Reshaping a nanobody against ribosomal protein uL13

The target is large ribosomal subunit protein uL13: MRVIDASGAIYGRLSAYVAKRLLEGEEITIVNASKAVITGNKEFIIEKFKERLDIGSVRKGPYYPKTPENILRRSIGDMLPKKITKGKEALARCRVYRNTPPDIEKEKVEKVDGVVTDKVSGIITLGDLSKELGGY

The starting binder is a nanobody (VHH): QVQLVESGGGLVQAGGSLRLSCAASGSSSILLYMGWYRQAPGKQRELVAAIARKGVTDYGDFVKGRFTISRGNAKNTVYLQMNSLSVEDTAVYYCAAQGLRGPFDRVDYWGQGTQVTVSS

Co-folded model of the target and the binder:
Amino acid sequence: MRVIDASGAIYGRLSAYVAKRLLEGEEITIVNASKAVITGNKEFIIEKFKERLDIGSVRKGPYYPKTPENILRRSIGDMLPKKITKGKEALARCRVYRNTPPDIEKEKVEKVDGVVTDKVSGIITLGDLSKELGGY
Amino acid sequence: QVQLVESGGGLVQAGGSLRLSCAASGSSSILLYMGWYRQAPGKQRELVAAIARKGVTDYGDFVKGRFTISRGNAKNTVYLQMNSLSVEDTAVYYCAAQGLRGPFDRVDYWGQGTQVTVSS
């Protein structure tokens, strides 16, 4: 089992990395999902998520997630072949936490090279996005 | 299924202006955003402009106020007004759209592209 720190990680790049490792049979736990980031214009990003939620809430079907951990898990799942058993089992090997649970704090935690950004502008964290969506 | 049809590309002199149009057609798919990307030979496709359903916009850094994206009143049409064009703006310009499903930050639909050529 690998424990990955999502802090500062570009959400789409992290999702692609994790999806690939899950398909290879790895068991992965992600912590600090609230500190993962999306790059781009904050208002544009918020509007896209709000629109997806508003339309989804009118339909009978799965709602798009509002919490940081579920947004990230949904992104990973969207990169897996969920129609077949291999993809379903791969997603089942993934746990995503908003923060770092006490029982995980004792584990070795790593960051993935190449997905973490140094940008301080033109980004929004999944935590801040979730607050805008009313998820916490 | 959504089809994107671009028009308005062509040859223009540096300093000139051009207006691109894109119309989305197909069954009643809901689009989260429409926009424009461009690709010069040997370079990666890059965002030019995007507009969400309720009018919030995003622009590539290189635009610097020279281009304006706008939405038509009906039929999922977007326009890109391009002013103060330079040779570096020469590229194929692609209309792009994102639907409700799939990865959040992936473009779901692409047009065929329209060539914009800026001569010095």

The site is mostly helical. It centres on the target stretch from Glu43 to Ile55, where hydrophobic Phe44 and Ile55 lie among charged Glu47, Lys48, Glu51, Arg52 and Asp54. Target Tyr11, Tyr64, Asp78 and Met79 add further surface.

All structures and outcomes here are computed predictions about the interface, not measurements. Numbering runs sequentially along each chain, without an antibody scheme, and residues belong to the binder unless marked as the target's.

1. What happens with Ile30 to Ser, Leu31 to Ile, Lys54 to Arg and Arg101 to Gly? In CDR1, Ile30 rests on target Ile55 and Leu31 has no lasting contact. Lys54 in CDR2 meets target Glu47, and Arg101 in CDR3 grazes target Arg52. Predicted binding is essentially unchanged, so the starting design stays. Arg54 forms salt bridges with target Glu47, Glu51 and Asp54, but position 30 loses its contact and Leu100 its backbone hydrogen bond. Gains and losses may cancel.

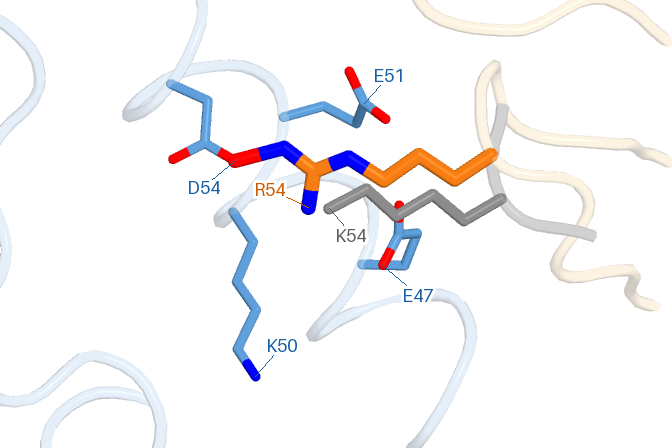
Lys54 to Arg, with the old side chain gray, the new one orange, and target Glu47, Lys50, Glu51 and Asp54 blue. These views use one predicted model apiece and draw its polar contacts as dashes; a bond that most other predictions lack is treated as absent in the text.

2. How does Gln98 to Asp fare? This CDR3 glutamine hydrogen-bonds to target Lys48. The substitution is predicted to impair binding and is dropped. Asp98 makes a salt bridge with the same lysine, while Leu32 trades target Glu51 for Ile55. The charge pair may not repay the cost of stripping water from a carboxylate.

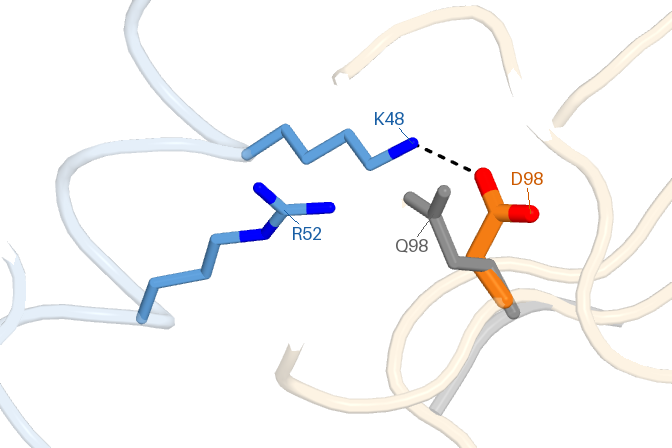
Gln98 to Asp beside target Lys48 and Arg52.

3. What follows from Tyr33 to Arg, Ala50 to Gly, Pro103 to Thr and Asp105 to Leu? Tyr33 in CDR1 lies against target Phe44 and Lys48, and Ala50 in CDR2 shares that phenylalanine. In CDR3, Pro103 meets target Asp78 and Asp105 meets target Tyr11. The predicted effect is strongly negative. The variant cannot be placed reliably, so its contacts are unknown, though lost packing around target Phe44 is a plausible cause.

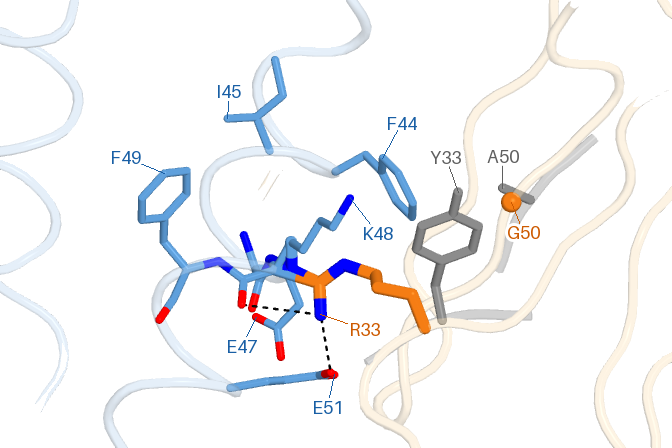
Tyr33 to Arg and Ala50 to Gly near target Phe44, Glu47 and Lys48.

4. What does Ala52 to Pro do? This CDR2 alanine sits against target Phe44. The substitution is predicted to impair binding severely, and no dependable arrangement of the complex emerges. Proline restricts the backbone and lacks an amide hydrogen, so it may distort CDR2.

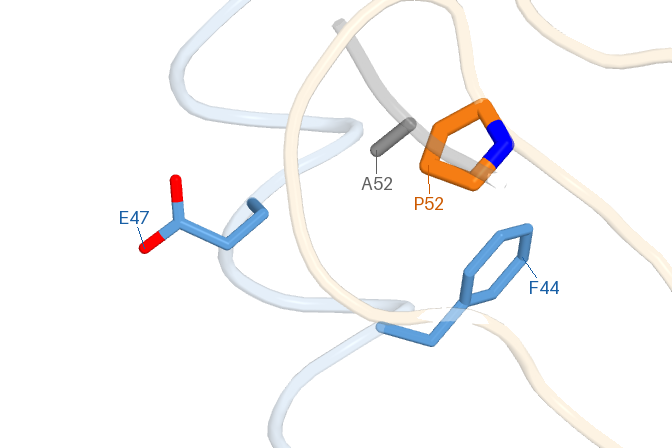
Ala52 to Pro with target Phe44 and Glu47.

5. What about Tyr33 to Phe, Ala50 to Val, Ile51 to Thr and Asp58 to Leu? All four border target Phe44, Ile51 only faintly; Tyr33 also reaches target Lys48, and Asp58 target Asn41. Together they have a negative predicted effect. The binder's placement is uncertain, so contacts cannot identify which substitution is responsible.

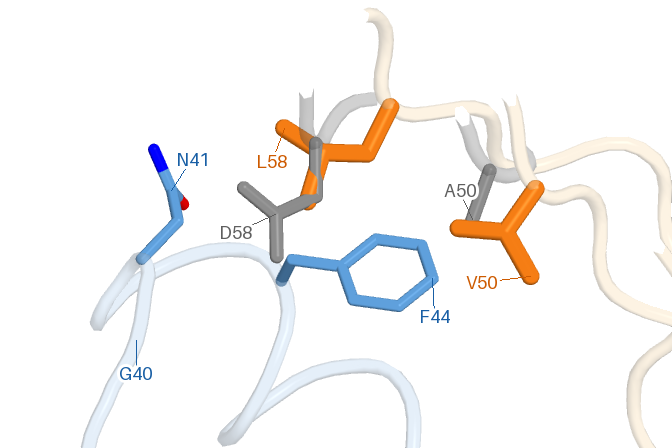
Asp58 to Leu and Ala50 to Val near target Gly40, Asn41 and Phe44.

6. How do Lys54 to Arg and Arg106 to Gln fare together? Lys54 touches target Glu47, while Arg106 in CDR3 has no consistent partner. The pair is predicted to improve binding, giving a new best design so far. Arg54 again bridges to target Glu47, Glu51 and Asp54, and Gln106 stays off the target. Arginine's broad, charged tip probably suits this acidic patch, although neither substitution is tested alone.

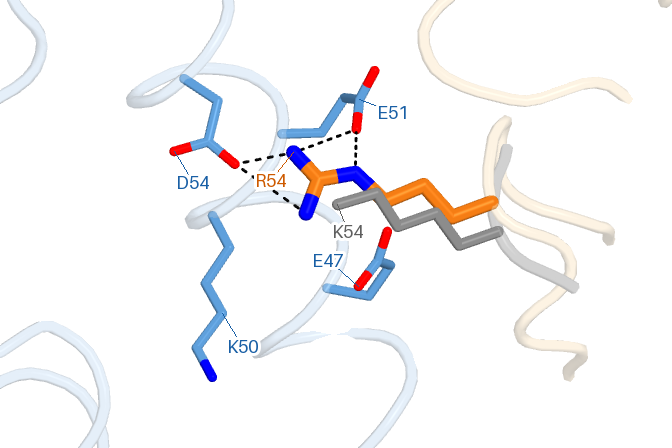
Lys54 to Arg among target Glu47, Lys50, Glu51 and Asp54.

7. What comes of Ser29 to Phe, Leu32 to Met, Ala52 to Leu and Gln98 to Ile? In CDR1, Ser29 has no stable contact and Leu32 leans on target Glu51 and Arg52. Ala52 now only brushes target Phe44 and Glu47, and Gln98 bonds to target Lys48. The predicted effect is positive, and all four are carried forward. Leu52 fits against target Phe44, Glu47 and Lys48, while the other three make no lasting contact. Leu31 gains target Ile55, and Arg53 and Arg54 gain backbone hydrogen bonds with target Glu51. Fuller packing by Leu52 may help, but its share cannot be separated.

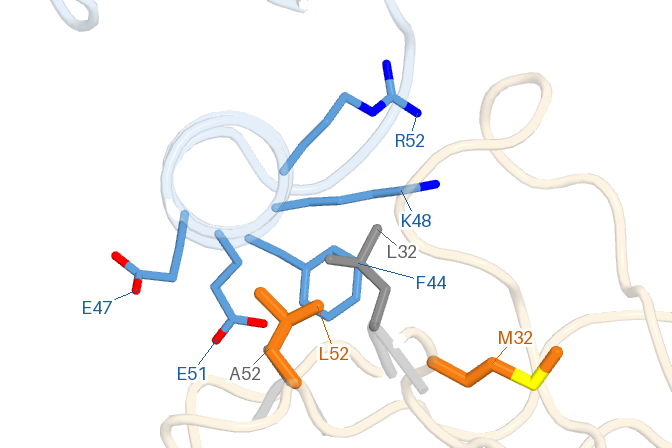
Ala52 to Leu and Leu32 to Met with target Phe44, Glu47, Lys48, Glu51 and Arg52.

8. What is the effect of Ile51 to Trp, Arg54 to Tyr, Ile98 to Glu and Asp105 to His? Arg54 holds salt bridges to target Glu47 and Asp54. Ile51 skims target Phe44, Asp105 skims target Lys48, and Ile98 has no regular partner. This variant is predicted to impair binding greatly and yields no trustworthy placement. Removing a positive charge from the acidic patch may contribute, as may crowding within CDR2 by tryptophan.

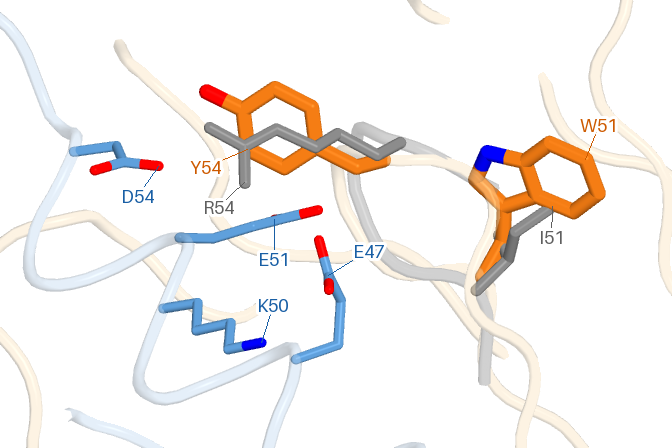
Arg54 to Tyr and Ile51 to Trp, with the variant overlaid on the earlier design's pose, near target Glu47, Glu51 and Asp54.

9. What does Val56 to Ile change? This CDR2 valine nestles against target Glu43, Phe44 and Glu47. The predicted effect is large and negative. Of those partners Ile56 keeps only target Glu47, and Leu31 parts from target Ile55. The space may be too snug for even one more carbon.

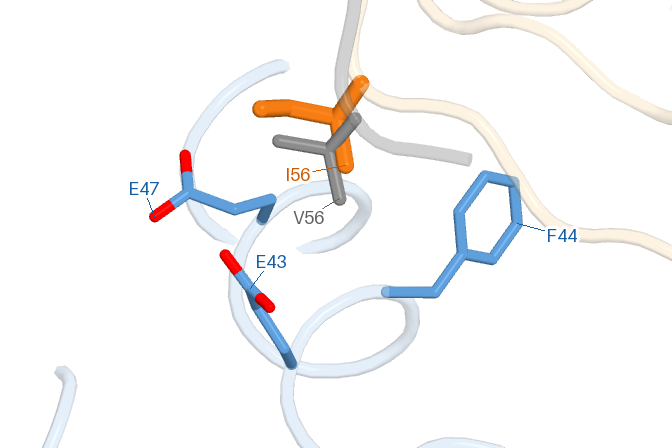
Val56 to Ile beside target Glu43, Phe44 and Glu47.

10. What happens with Arg54 to Gly, Leu100 to Thr, Arg101 to Trp and Phe104 to Arg? Arg54 engages the acidic patch. In CDR3, Leu100 contacts target Glu51, Arg52 and Ile55, Arg101 makes only glancing contacts, and Phe104 lies against target Tyr11, Ile38, Lys48 and Phe49. The combination is predicted to impair binding sharply. Trp101 gains target Ile55, Gly56 and Pro62, but Gly54 has no salt bridges, Thr100 disengages, and Arg104 meets only target Asp78. These losses probably outweigh the new packing.

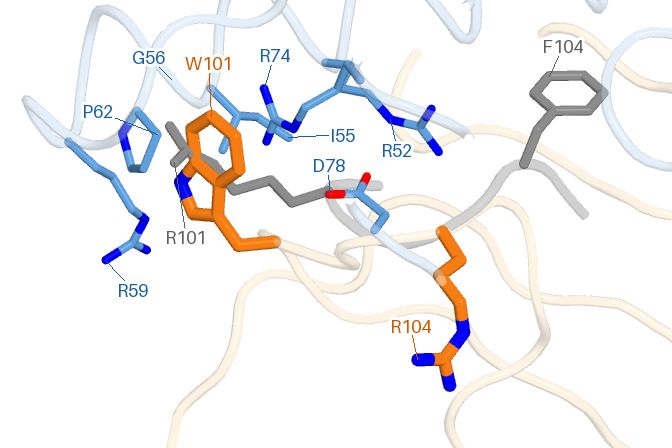
Arg101 to Trp and Phe104 to Arg near target Ile55, Gly56, Pro62 and Asp78.

11. How does Val56 to Asn fare? The valine spans target Glu43, Phe44 and Glu47. Here the predicted effect is negative, and valine stays. Like isoleucine, asparagine retains only target Glu47, which suggests that valine's compact, nonpolar shape matters for meeting target Phe44.

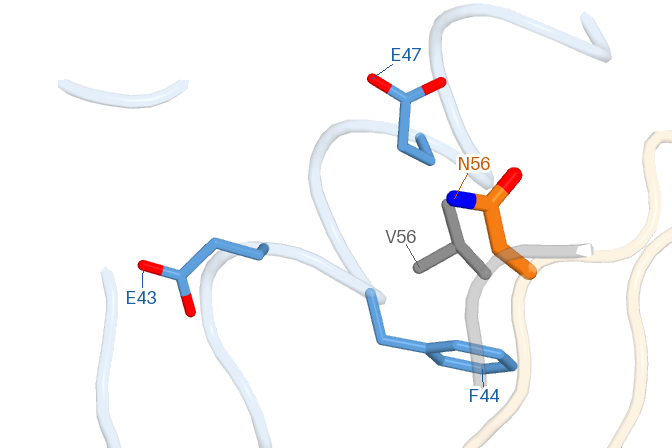
Val56 to Asn beside target Glu43, Phe44 and Glu47.

12. What does Arg101 to Phe do? The arginine lightly brushes target Arg52, Ile55, Tyr64 and Asp78. This substitution is predicted to improve binding and joins the best design so far. Phe101 settles against target Arg52, Ile55 and Tyr64; Leu100 adds packing with target Arg52, and Phe104 with target Met79. The neutral ring probably fits this surface better and avoids repulsion between two arginines.

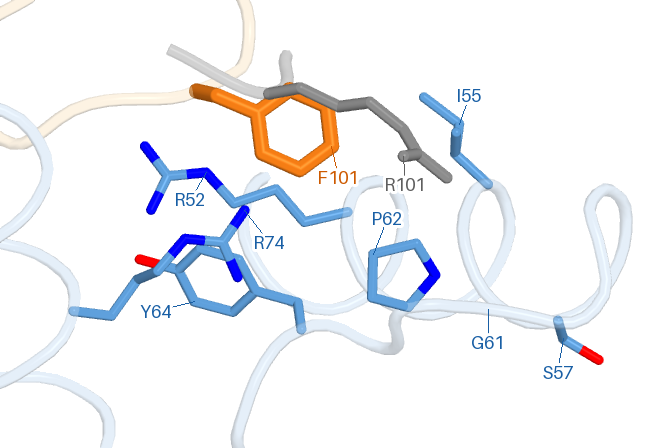
Arg101 to Phe with target Arg52, Ile55, Pro62 and Tyr64.

13. What follows from Asp58 to Leu, Leu100 to Gln, Phe101 to Glu and Asp105 to Trp? Asp58 touches target Phe44, Leu100 and Phe101 both cover target Arg52 and Ile55, and Asp105 now forms a salt bridge with target Lys48. A strongly negative effect is predicted, without a reliable model of the complex. Making two hydrophobic contact residues polar while removing a charge pair is a possible explanation.

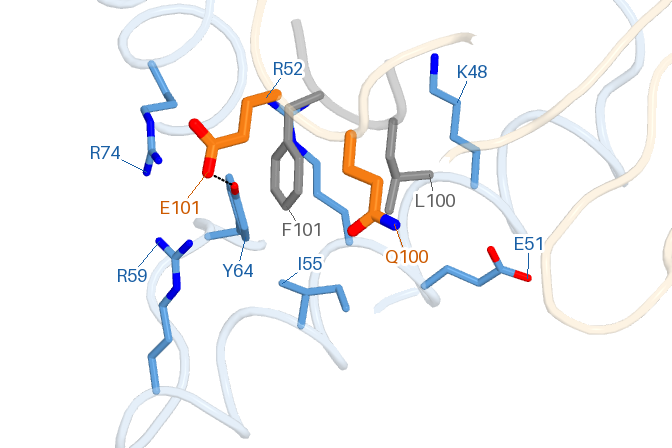
Leu100 to Gln and Phe101 to Glu near target Lys48, Glu51, Arg52, Ile55 and Tyr64.

14. What about Arg53 to Glu, Phe101 to Tyr, Gly102 to Pro and Phe104 to Leu? Backbone hydrogen bonds link Arg53 in CDR2 to target Glu51 and Gly102 in CDR3 to target Arg52. Phe101 meets target Arg52, Ile55 and Tyr64, and Phe104 target Gly12, Ala16 and Met79. The set is predicted to impair binding greatly. Glu53 gains a salt bridge with target Arg59, but Tyr101 keeps only target Tyr64, Pro102 lacks the hydrogen bond, and Leu104 loses steady contact. A disrupted CDR3 fit seems likely.

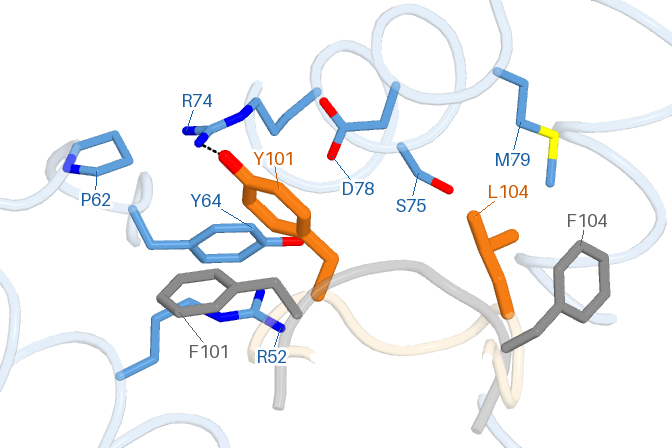
Phe101 to Tyr and Phe104 to Leu near target Arg52, Tyr64 and Met79.

15. What comes of Leu52 to His, Arg54 to Lys, Val56 to Tyr and Pro103 to Tyr? Leu52 and Val56 flank target Phe44 and Glu47, Arg54 pairs with target Glu47 and Asp54, and Pro103 sits against target Tyr11, Gly12, Ser75 and Met79. The predicted effect is heavily negative, and the binder's position is unresolved. Large rings may not fit where the smaller side chains sit.

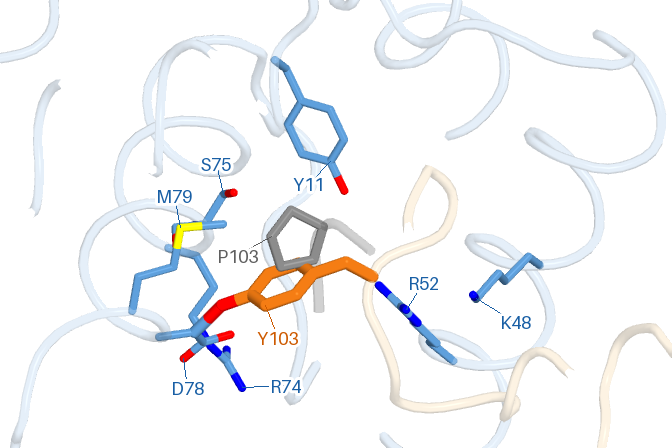
Pro103 to Tyr among target Tyr11, Ser75, Asp78 and Met79.

16. How do Phe29 to Ser, Ile30 to Ser, Tyr33 to Ser and Gln106 to Gly fare? Ile30 touches target Ile55 and Tyr33 target Phe44 and Lys48, while the other two lack stable contacts. They are predicted to impair binding. The binder shifts, Ser33 hydrogen-bonds to target Glu51, and positions 30 and 31 release target Ile55. The new bond apparently does not replace the lost CDR1 packing.

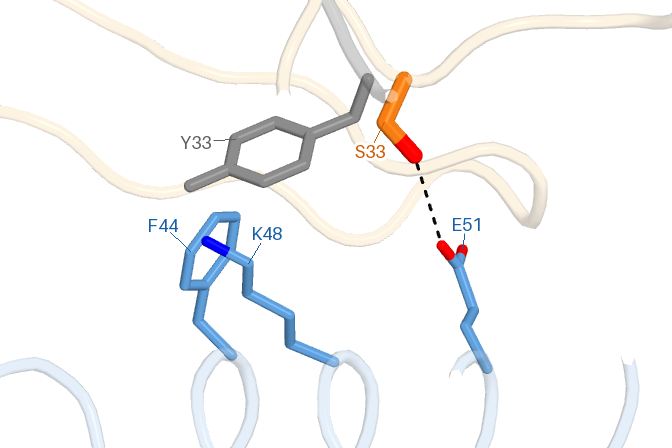
Tyr33 to Ser with target Phe44, Lys48 and Glu51.

17. What is the effect of Ala50 to Val, Val56 to Tyr, Thr57 to Ile and Leu100 to Glu? The first three, in CDR2, adjoin target Phe44, Thr57 only loosely, and Leu100 lies across target Lys48, Glu51, Arg52 and Ile55. This variant is predicted to impair binding severely. The binder moves: Val50 and Ile57 keep similar contacts, Tyr56 misses target Phe44, Glu100 bridges to target Arg59, and Phe101 leaves target Arg52 and Ile55. The new salt bridge may come at the expense of more useful packing.

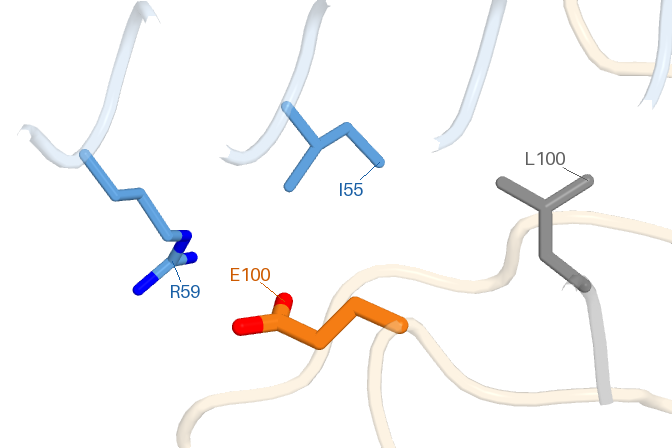
Leu100 to Glu, with the old binder overlaid on the new pose, beside target Ile55 and Arg59.

The best design overall is variant 12: QVQLVESGGGLVQAGGSLRLSCAASGSSFILMYMGWYRQAPGKQRELVAAILRRGVTDYGDFVKGRFTISRGNAKNTVYLQMNSLSVEDTAVYYCAAIGLFGPFDQVDYWGQGTQVTVSS

It carries Ser29 to Phe, Leu32 to Met, Ala52 to Leu, Lys54 to Arg, Gln98 to Ile, Arg101 to Phe and Arg106 to Gln. Together these are predicted to improve binding greatly over the start, with moderate confidence in the modelled interface.

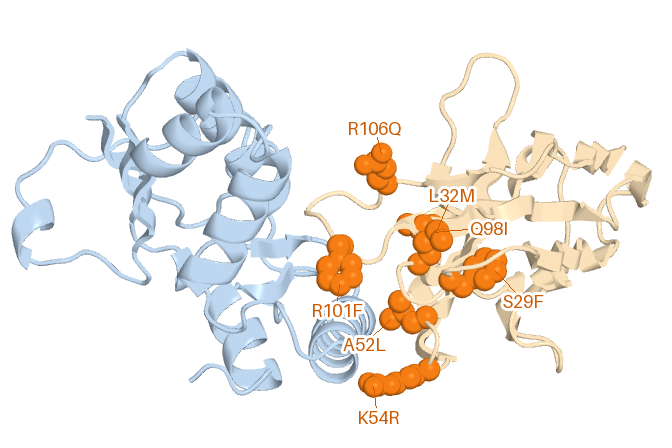
The final complex, with the target pale blue, the binder pale orange and side chains that differ from the start as orange spheres.

Against this target, the predictions favor close packing around target Phe44, supplied by aromatic Tyr33, small Ala50, aliphatic Leu52 and Val56, and Asp58. They favor arginine at binder position 54, facing target Glu47, Glu51 and Asp54. Hydrophobic Ile30, Leu31, Leu100 and Phe101 cover target Ile55, and Leu100 and Gly102 make backbone hydrogen bonds with target Arg52. Nonpolar Pro103 and Phe104 reach target Gly12 and Met79, while acidic Asp105 pairs with target Lys48. The preferences for Val56 and Phe101 have the most direct support, since most others rest on combined substitutions.

The predictions argue against proline at binder position 52, aspartate at 98, and larger or polar replacements for Val56. Less directly, they disfavor polar residues at 100 and loss of the rings at 33 and 104. A new salt bridge or hydrogen bond is not expected to help when it costs established packing.